The target was a metal-sensitive transcriptional regulator from a Bacillota bacterium.

Target sequence: MADVKARLKRVEGQARGLQKMLDEARSCEEILTQLSAMRSAIGSIATILMVENLEACLLDGRDDPSAQEAIARAKKLFAGFVR

Starting minibinder sequence: SLEELERELRPAFRYFTYQLLKLDLPPELAAGLEGDDEARYRRFLRDNPEARRLFRRRMARFRPAERRIISKVAARRAA

Predicted starting complex, target first:
């Protein structure tokens, strides 16, 4: 959780930097490169959250799910994100 | 079972990593990652060194998570 917040803070900084690049009339290529870096950083955050969700599913005491079931839940969650 | 979990986690993390590559790559290259064909994915990585570098970097970050999950499941069953 603390790691996720730290990564979000970096994304926040990237967004502010992008605003400055727009004010400086930087090229479209430069802007899109920074947007791609932000997208990748957000993807890393999603990965951390998905792994934490998978771990919680595997440790859920109510149903004691099989590894295949827990993995299927994580895949479904992540597929919704990357669409 | 613990053996089943160990067998299933690595392929699952590979799947997640392939989906993330679709976000990191230009759309024309990402078309090579459509579907769930592991053999096609491996061939794609062989033919695209930058994609292979990104894949390896993300997979290396999953190693601690894989070990942590296995350890916690084993501990839960022992308790």
């Amino acid at each position: 959780m603390a790691d996720v917040k730290a990564r979000l803070k970096r994304v926040e900084g990237q967004a502010r930097g992008l605003q400055k690049m727009l004010d400086e009339a930087r090229s479209c290529e430069e802007i899109l490169t920074q947007l791609s870096a932000m997208r990748s950083a957000i993807g890393s955050i999603a990965t951390i959250l998905m792994v934490e969700n998978l771990e919680a599913c595997l440790l859920d005491g109510r149903d004691d799910p099989s590894a295949q079931e827990a993995i299927a839940r994580a895949k479904k969650l992540f597929a919704g994100f990357v669409r | 079972s613990l053996e089943e979990l160990e067998r299933e986690l690595r392929p699952a993390f590979r799947y997640f990593t392939y989906q993330l590559l679709k976000l990191d790559l230009p759309p024309e290259l990402a078309a090579g990652l459509e579907g769930d064909d592991e053999a096609r994915y491996r061939r794609f990585l062989r033919d695209n060194p930058e994609a292979r570098r990104l894949f390896r970097r993300r997979m290396a970050r999953f190693r601690p998570a894989e070990r942590r999950i296995i350890s916690k499941v084993a501990a839960r069953r022992a308790a």

Every structure and binding outcome described here was computed rather than measured.

The first candidate, L5F/L23I/D24Y, gave a large predicted loss against the starting design. Binder L5 had rested against target L58 and A67, while the backbone of L23 hydrogen-bonded to target R39. The mutant could not be placed reliably, so crowding by the new aromatic rings was only a possible explanation.

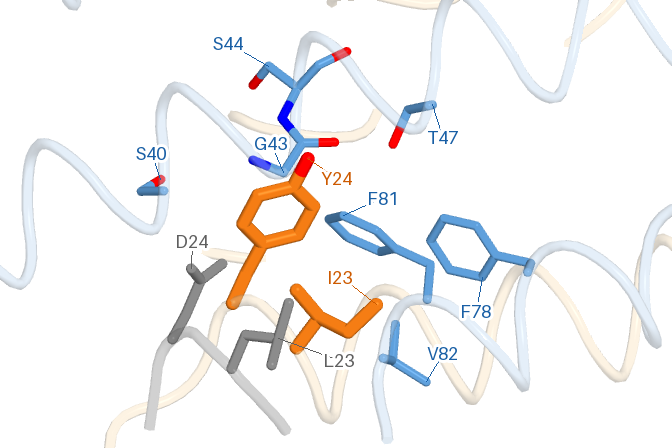
L23I/D24Y on the starting pose near target S40, G43 and V82, with old side chains gray, new ones orange and target residues blue. Here and below, any dashes link polar atoms that lie close in one sampled model; only those that persist from model to model count as bonds in the text.

F16M/L23I/R61Q was expected to help, and it became the current lead. On the binder's first helix, M16 kept the phenylalanine's contacts with target A74, K75 and F78, though not M50. I23 retained the backbone hydrogen bond and added packing against target R39 and V82. On the fourth helix, Q61 gave up a hydrogen bond to target S44 but removed a positive charge near target R7. Better packing or less repulsion could each have contributed.

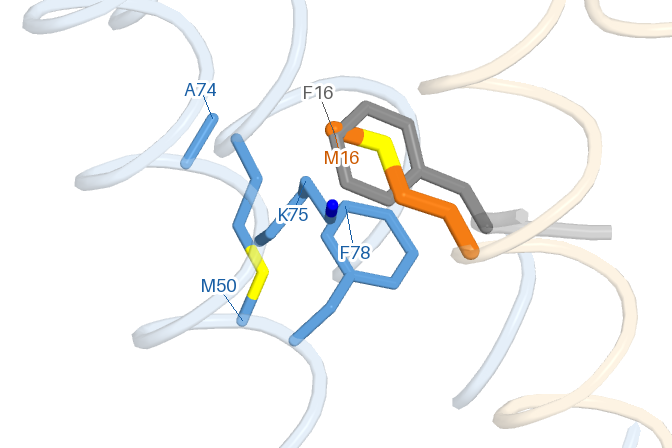
F16M beside target M50, A74, K75 and F78.

For L9M/L20Q/R58A, the predicted effect was negative. Binder residue 9 shifted from target I71 to L58, and Q20 traded nonpolar contact with target F78 for hydrogen bonds to S44 and T47. A58 lost the arginine's hydrogen bonds to target S40 and S44, and the new polar contacts apparently did not compensate.

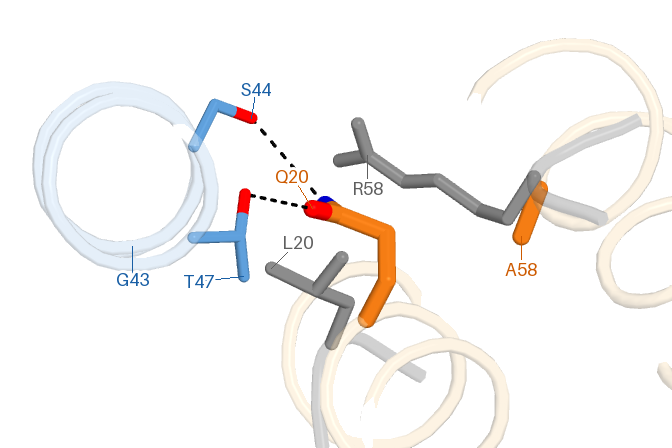
L20Q/R58A near target G43, S44 and T47, with the old binder overlaid on the new pose.

Y15E/K22L/P64K left predicted binding about the same and was not kept. Binder E15 replaced the tyrosine's packing against target K75 with a salt bridge, possibly an even trade. Binder positions 22 and 64 made no consistent contact before or after.

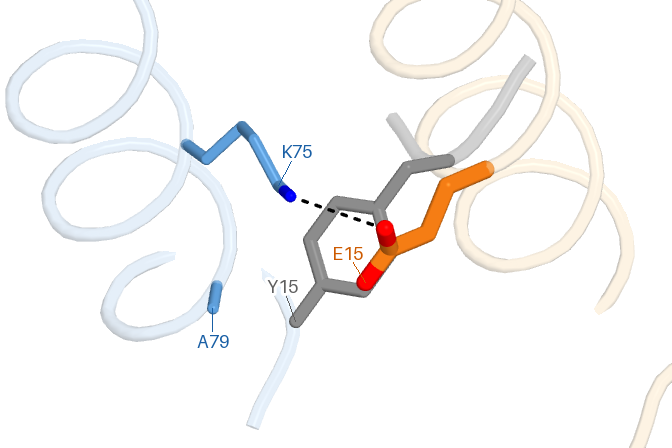
Y15E beside target K75 and A79.

A large predicted loss followed Y15D/L20M/D24T. In the current lead, binder Y15 lay against target K75, L20 met F78, and D24 hydrogen-bonded to S40. All of these contacts were put at risk together, and no dependable complex emerged to show which mattered.

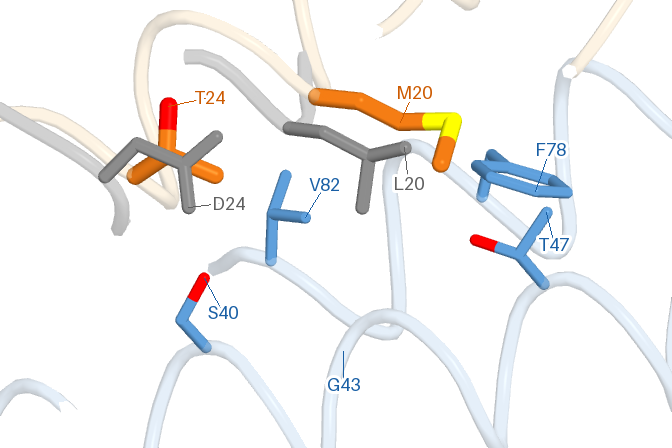
L20M/D24T on the lead's pose near target S40, T47 and F78.

F13D/L20F/F62L was also expected to hurt badly, and its placement was uncertain. Binder F13 had grazed target V51 and L54, and F62 had covered T47, V51 and F78. A charge beside this largely nonpolar patch, less bulk at 62 or extra bulk at 20 could each have spoiled the fit.

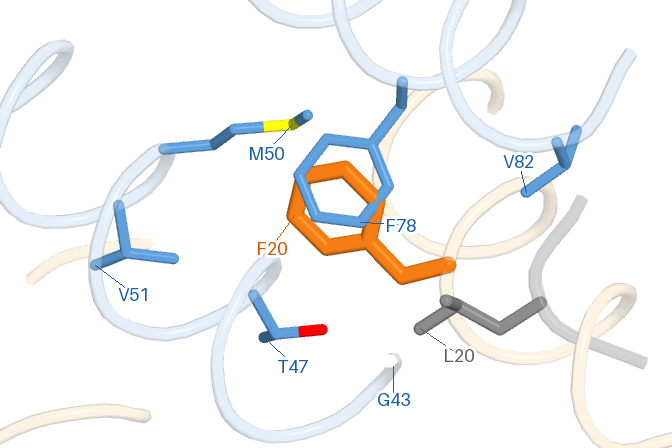
L20F on the lead's pose near target T47, M50 and F78.

With F13E/Y15F/F62G, the predicted effect was strongly negative, again without a trustworthy structure. Binder position 13 once more brought an acid toward target V51. Glycine at 62 removed the packing side chain entirely and may also have loosened the helix.

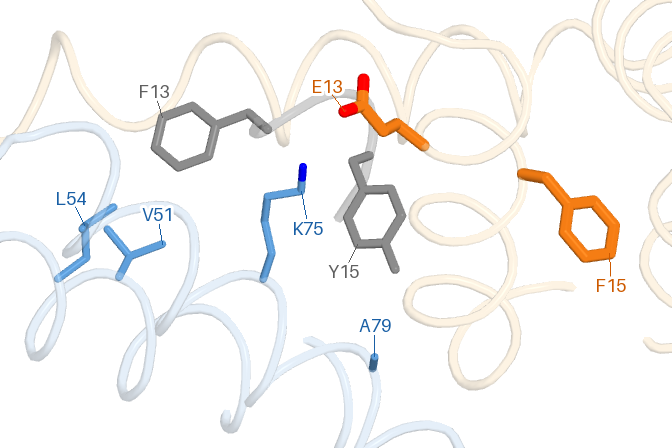
F13E/Y15F on the lead's pose near target V51, L54 and K75.

A12L/Q19F/R58M produced a large predicted loss and no clear binding arrangement. Binder A12 and Q19 had touched target K75 and V82, respectively, and both grew bulkier. Methionine at 58 could not supply the arginine's hydrogen bonds to target S40 and S44, which was one plausible cause.

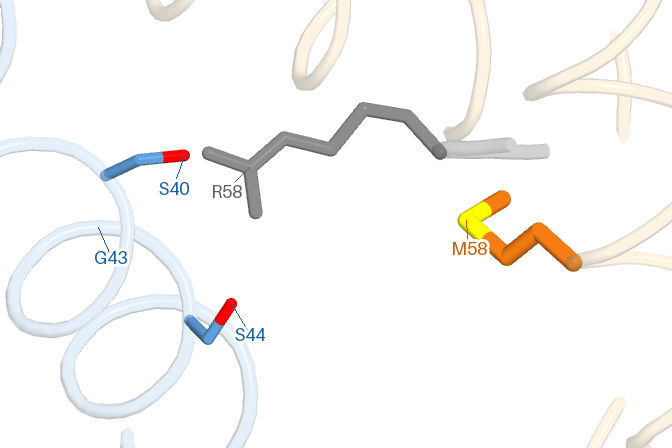
R58M on the lead's pose near target S40, G43 and S44.

E4R/E8D/Y15E/T17A brought a predicted gain and was carried forward as the current lead. Binder residue 4 moved from target A67 and Q68 to D64, where a positive side chain plausibly suited the acid, although only packing was seen. The shorter D8 lost a hydrogen bond to target Q68, E15 formed a salt bridge with target K75, and A17 stayed out of contact. Since Y15E had appeared in a neutral candidate, the salt bridge was not an obvious explanation by itself.

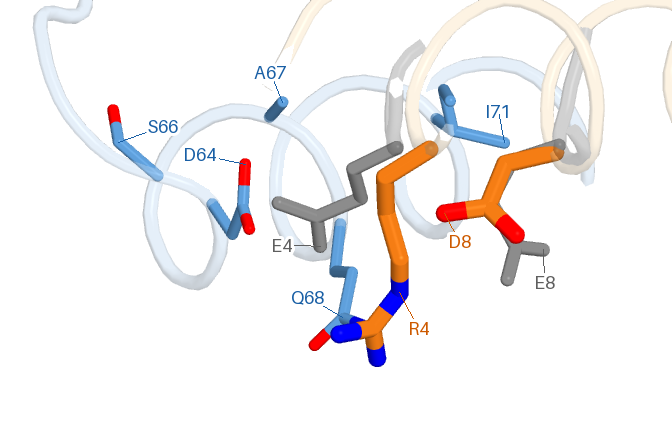
E4R/E8D near target D64, A67 and Q68.

The predicted effect of D8N/L9M/L20W was strongly negative. Binder N8 remained at the fringe of the interface, and M9 lost most of the leucine's contact with target I71. W20 reached target G43, T47, F78 and F81 and hydrogen-bonded to T47. The contacts did not readily explain so large a loss, but a broader footprint was evidently no guarantee of improvement.

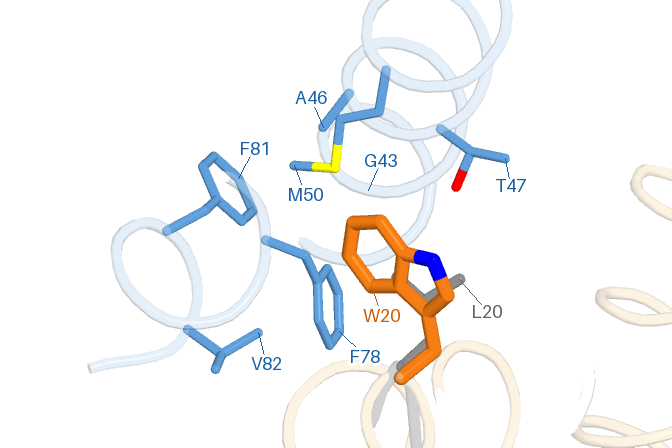
W20 from the L20W mutation among target G43, T47, F78 and F81.

R4N/L9I/F62V/R68K was expected to hurt considerably. Binder N4 let go of target D64, and I9 switched from target I71 to L58. V62 only brushed target T47, where phenylalanine had covered T47 and V51, and K68 failed to keep the salt bridge to target E55. Shorter side chains seemed to have thinned the interface in several places.

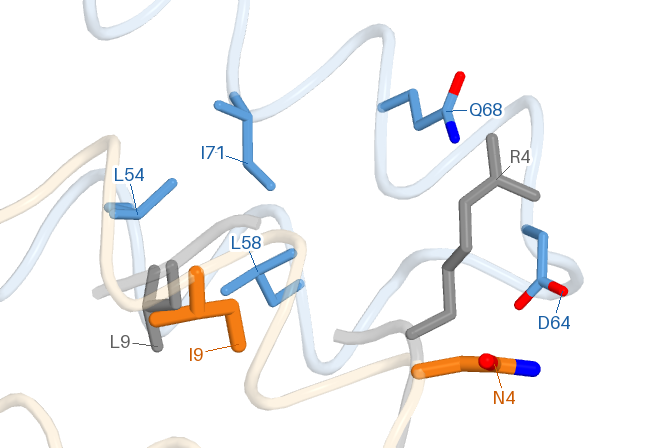
L9I/R4N near target L58, D64 and I71.

D24Y/R56E/R58A led to a large predicted loss, with no reliable docking. Binder R56 had made no lasting contact, but D24 and R58 had hydrogen-bonded to target S40, and R58 also to S44. Disrupting this polar cluster was a likely cause.

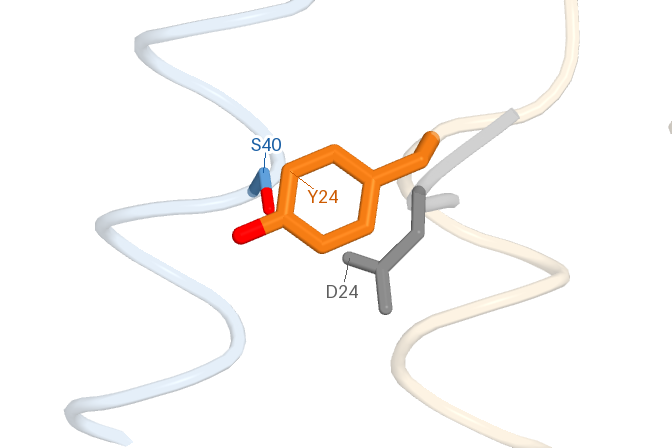
D24Y on the lead's pose beside target S40.

For L5I/D8N/R58A, the predicted loss was likewise large. Binder I5 met target D63 instead of L58, a poorer partner for a hydrocarbon side chain, while N8 settled against target Q68. A58 again lost the serine hydrogen bonds. Binder M16 also left target A74 and K75, and the R68 salt bridge to target E55 disappeared, suggesting a wider shift.

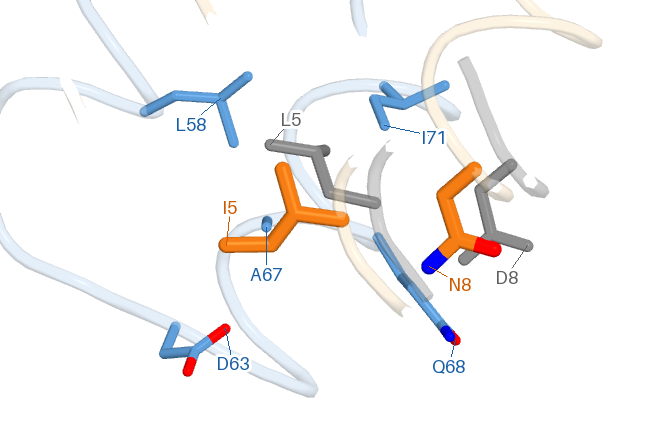
L5I/D8N near target L58, D63 and Q68.

P11D/A12L/L54V was expected to help and became the current lead. Binder L12 kept the alanine's contact with target K75 and extended to I71, which binder L9 released. Binder D11 and V54 made no regular contact, though replacing a helical proline may have steadied the first helix. Binder R77 gained a salt bridge to target D64 as E15 lost its own to K75. A12L had also been part of a large predicted loss, so any benefit from it seemed to depend on the accompanying mutations.

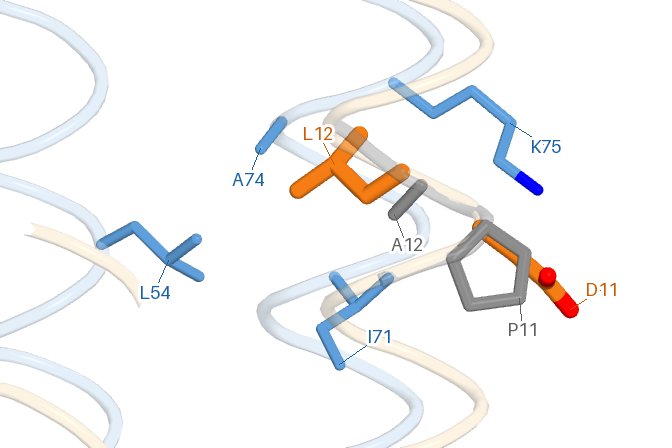
A12L/P11D near target I71, A74 and K75.

Though chemically conservative, I23V/D24E/I69L gave a large predicted loss. Binder V23 still lay against target R39 and added V82, and L69 still met target E55. However, the longer E24 lost the hydrogen bond to target S40. Binder R68 also lost its salt bridge to target E55, and L5 its contact with target L58, so exact side-chain geometry appeared to matter.

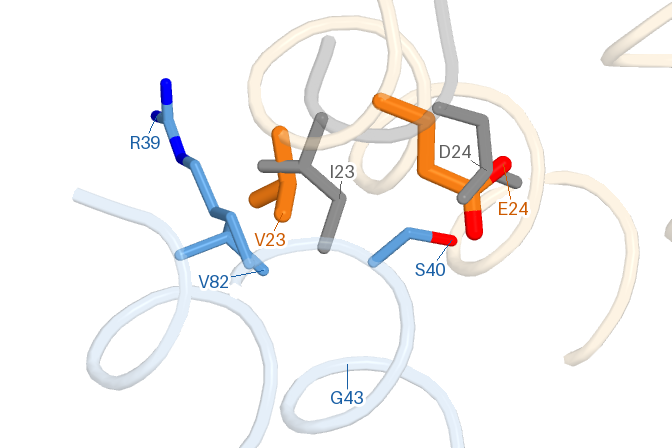
I23V/D24E near target R39, S40 and V82.

F13W/M16P/L20I/R58S had a strongly negative predicted effect and yielded no credible complex. Binder F13 had contacted target V51, M16 had met T47 and F78, and L20 had also met F78. Proline could have distorted the helix carrying these residues, while serine at 58 was probably too short to reach target S44.

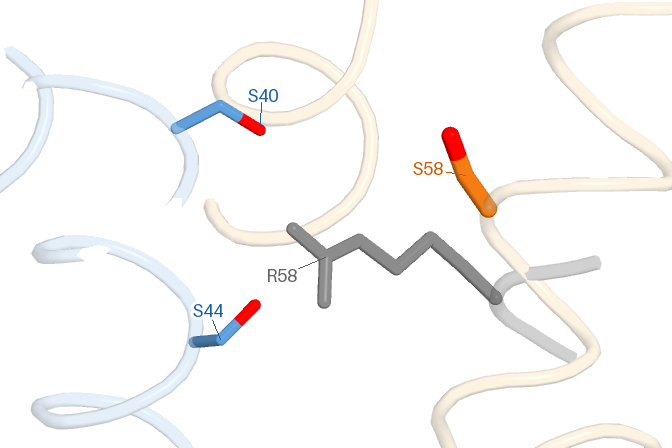
R58S on the lead's pose near target S40 and S44.

The best design overall was the lead established by P11D/A12L/L54V, which also carried F16M/L23I/R61Q and E4R/E8D/Y15E/T17A. It showed a large predicted gain over the start, with a confidently modelled interface.

Final sequence: SLERLERDLRDLFREMAYQLLKIDLPPELAAGLEGDDEARYRRFLRDNPEARRVFRRRMAQFRPAERRIISKVAARRAA

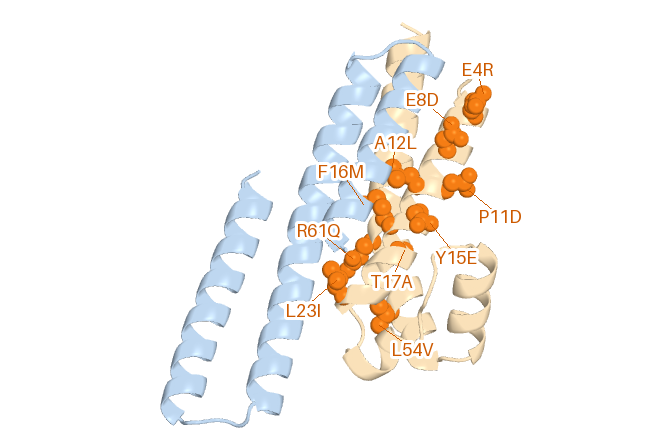
The final complex, with the target pale blue, the binder pale orange and side chains that differ from the start as orange spheres.

Against this target, the predictions favored a nonpolar face on the binder's first helix: L5 against target L58, L12 against I71 and K75, F13 against V51, M16 and L20 against F78, and I23 against R39. Binder Q19 added packing on target F78 and V82, and the fourth helix supplied the aromatic F62 against target T47.

Around that face, they favored specific polar partners: the short acid D24 for target S40, the long hydrogen-bond donor R58 for target S44, R68 and K72 for target E55, and R77 for target D64. Binder I69 packed against target E55, and R76 hydrogen-bonded to the backbone of target L59.

The predictions disfavored acids at binder position 13, smaller residues at 62, and every tested replacement of binder L5, L9, L20, D24 and R58. Because mutations always came in groups, these preferences reflected patterns across candidates rather than isolated effects.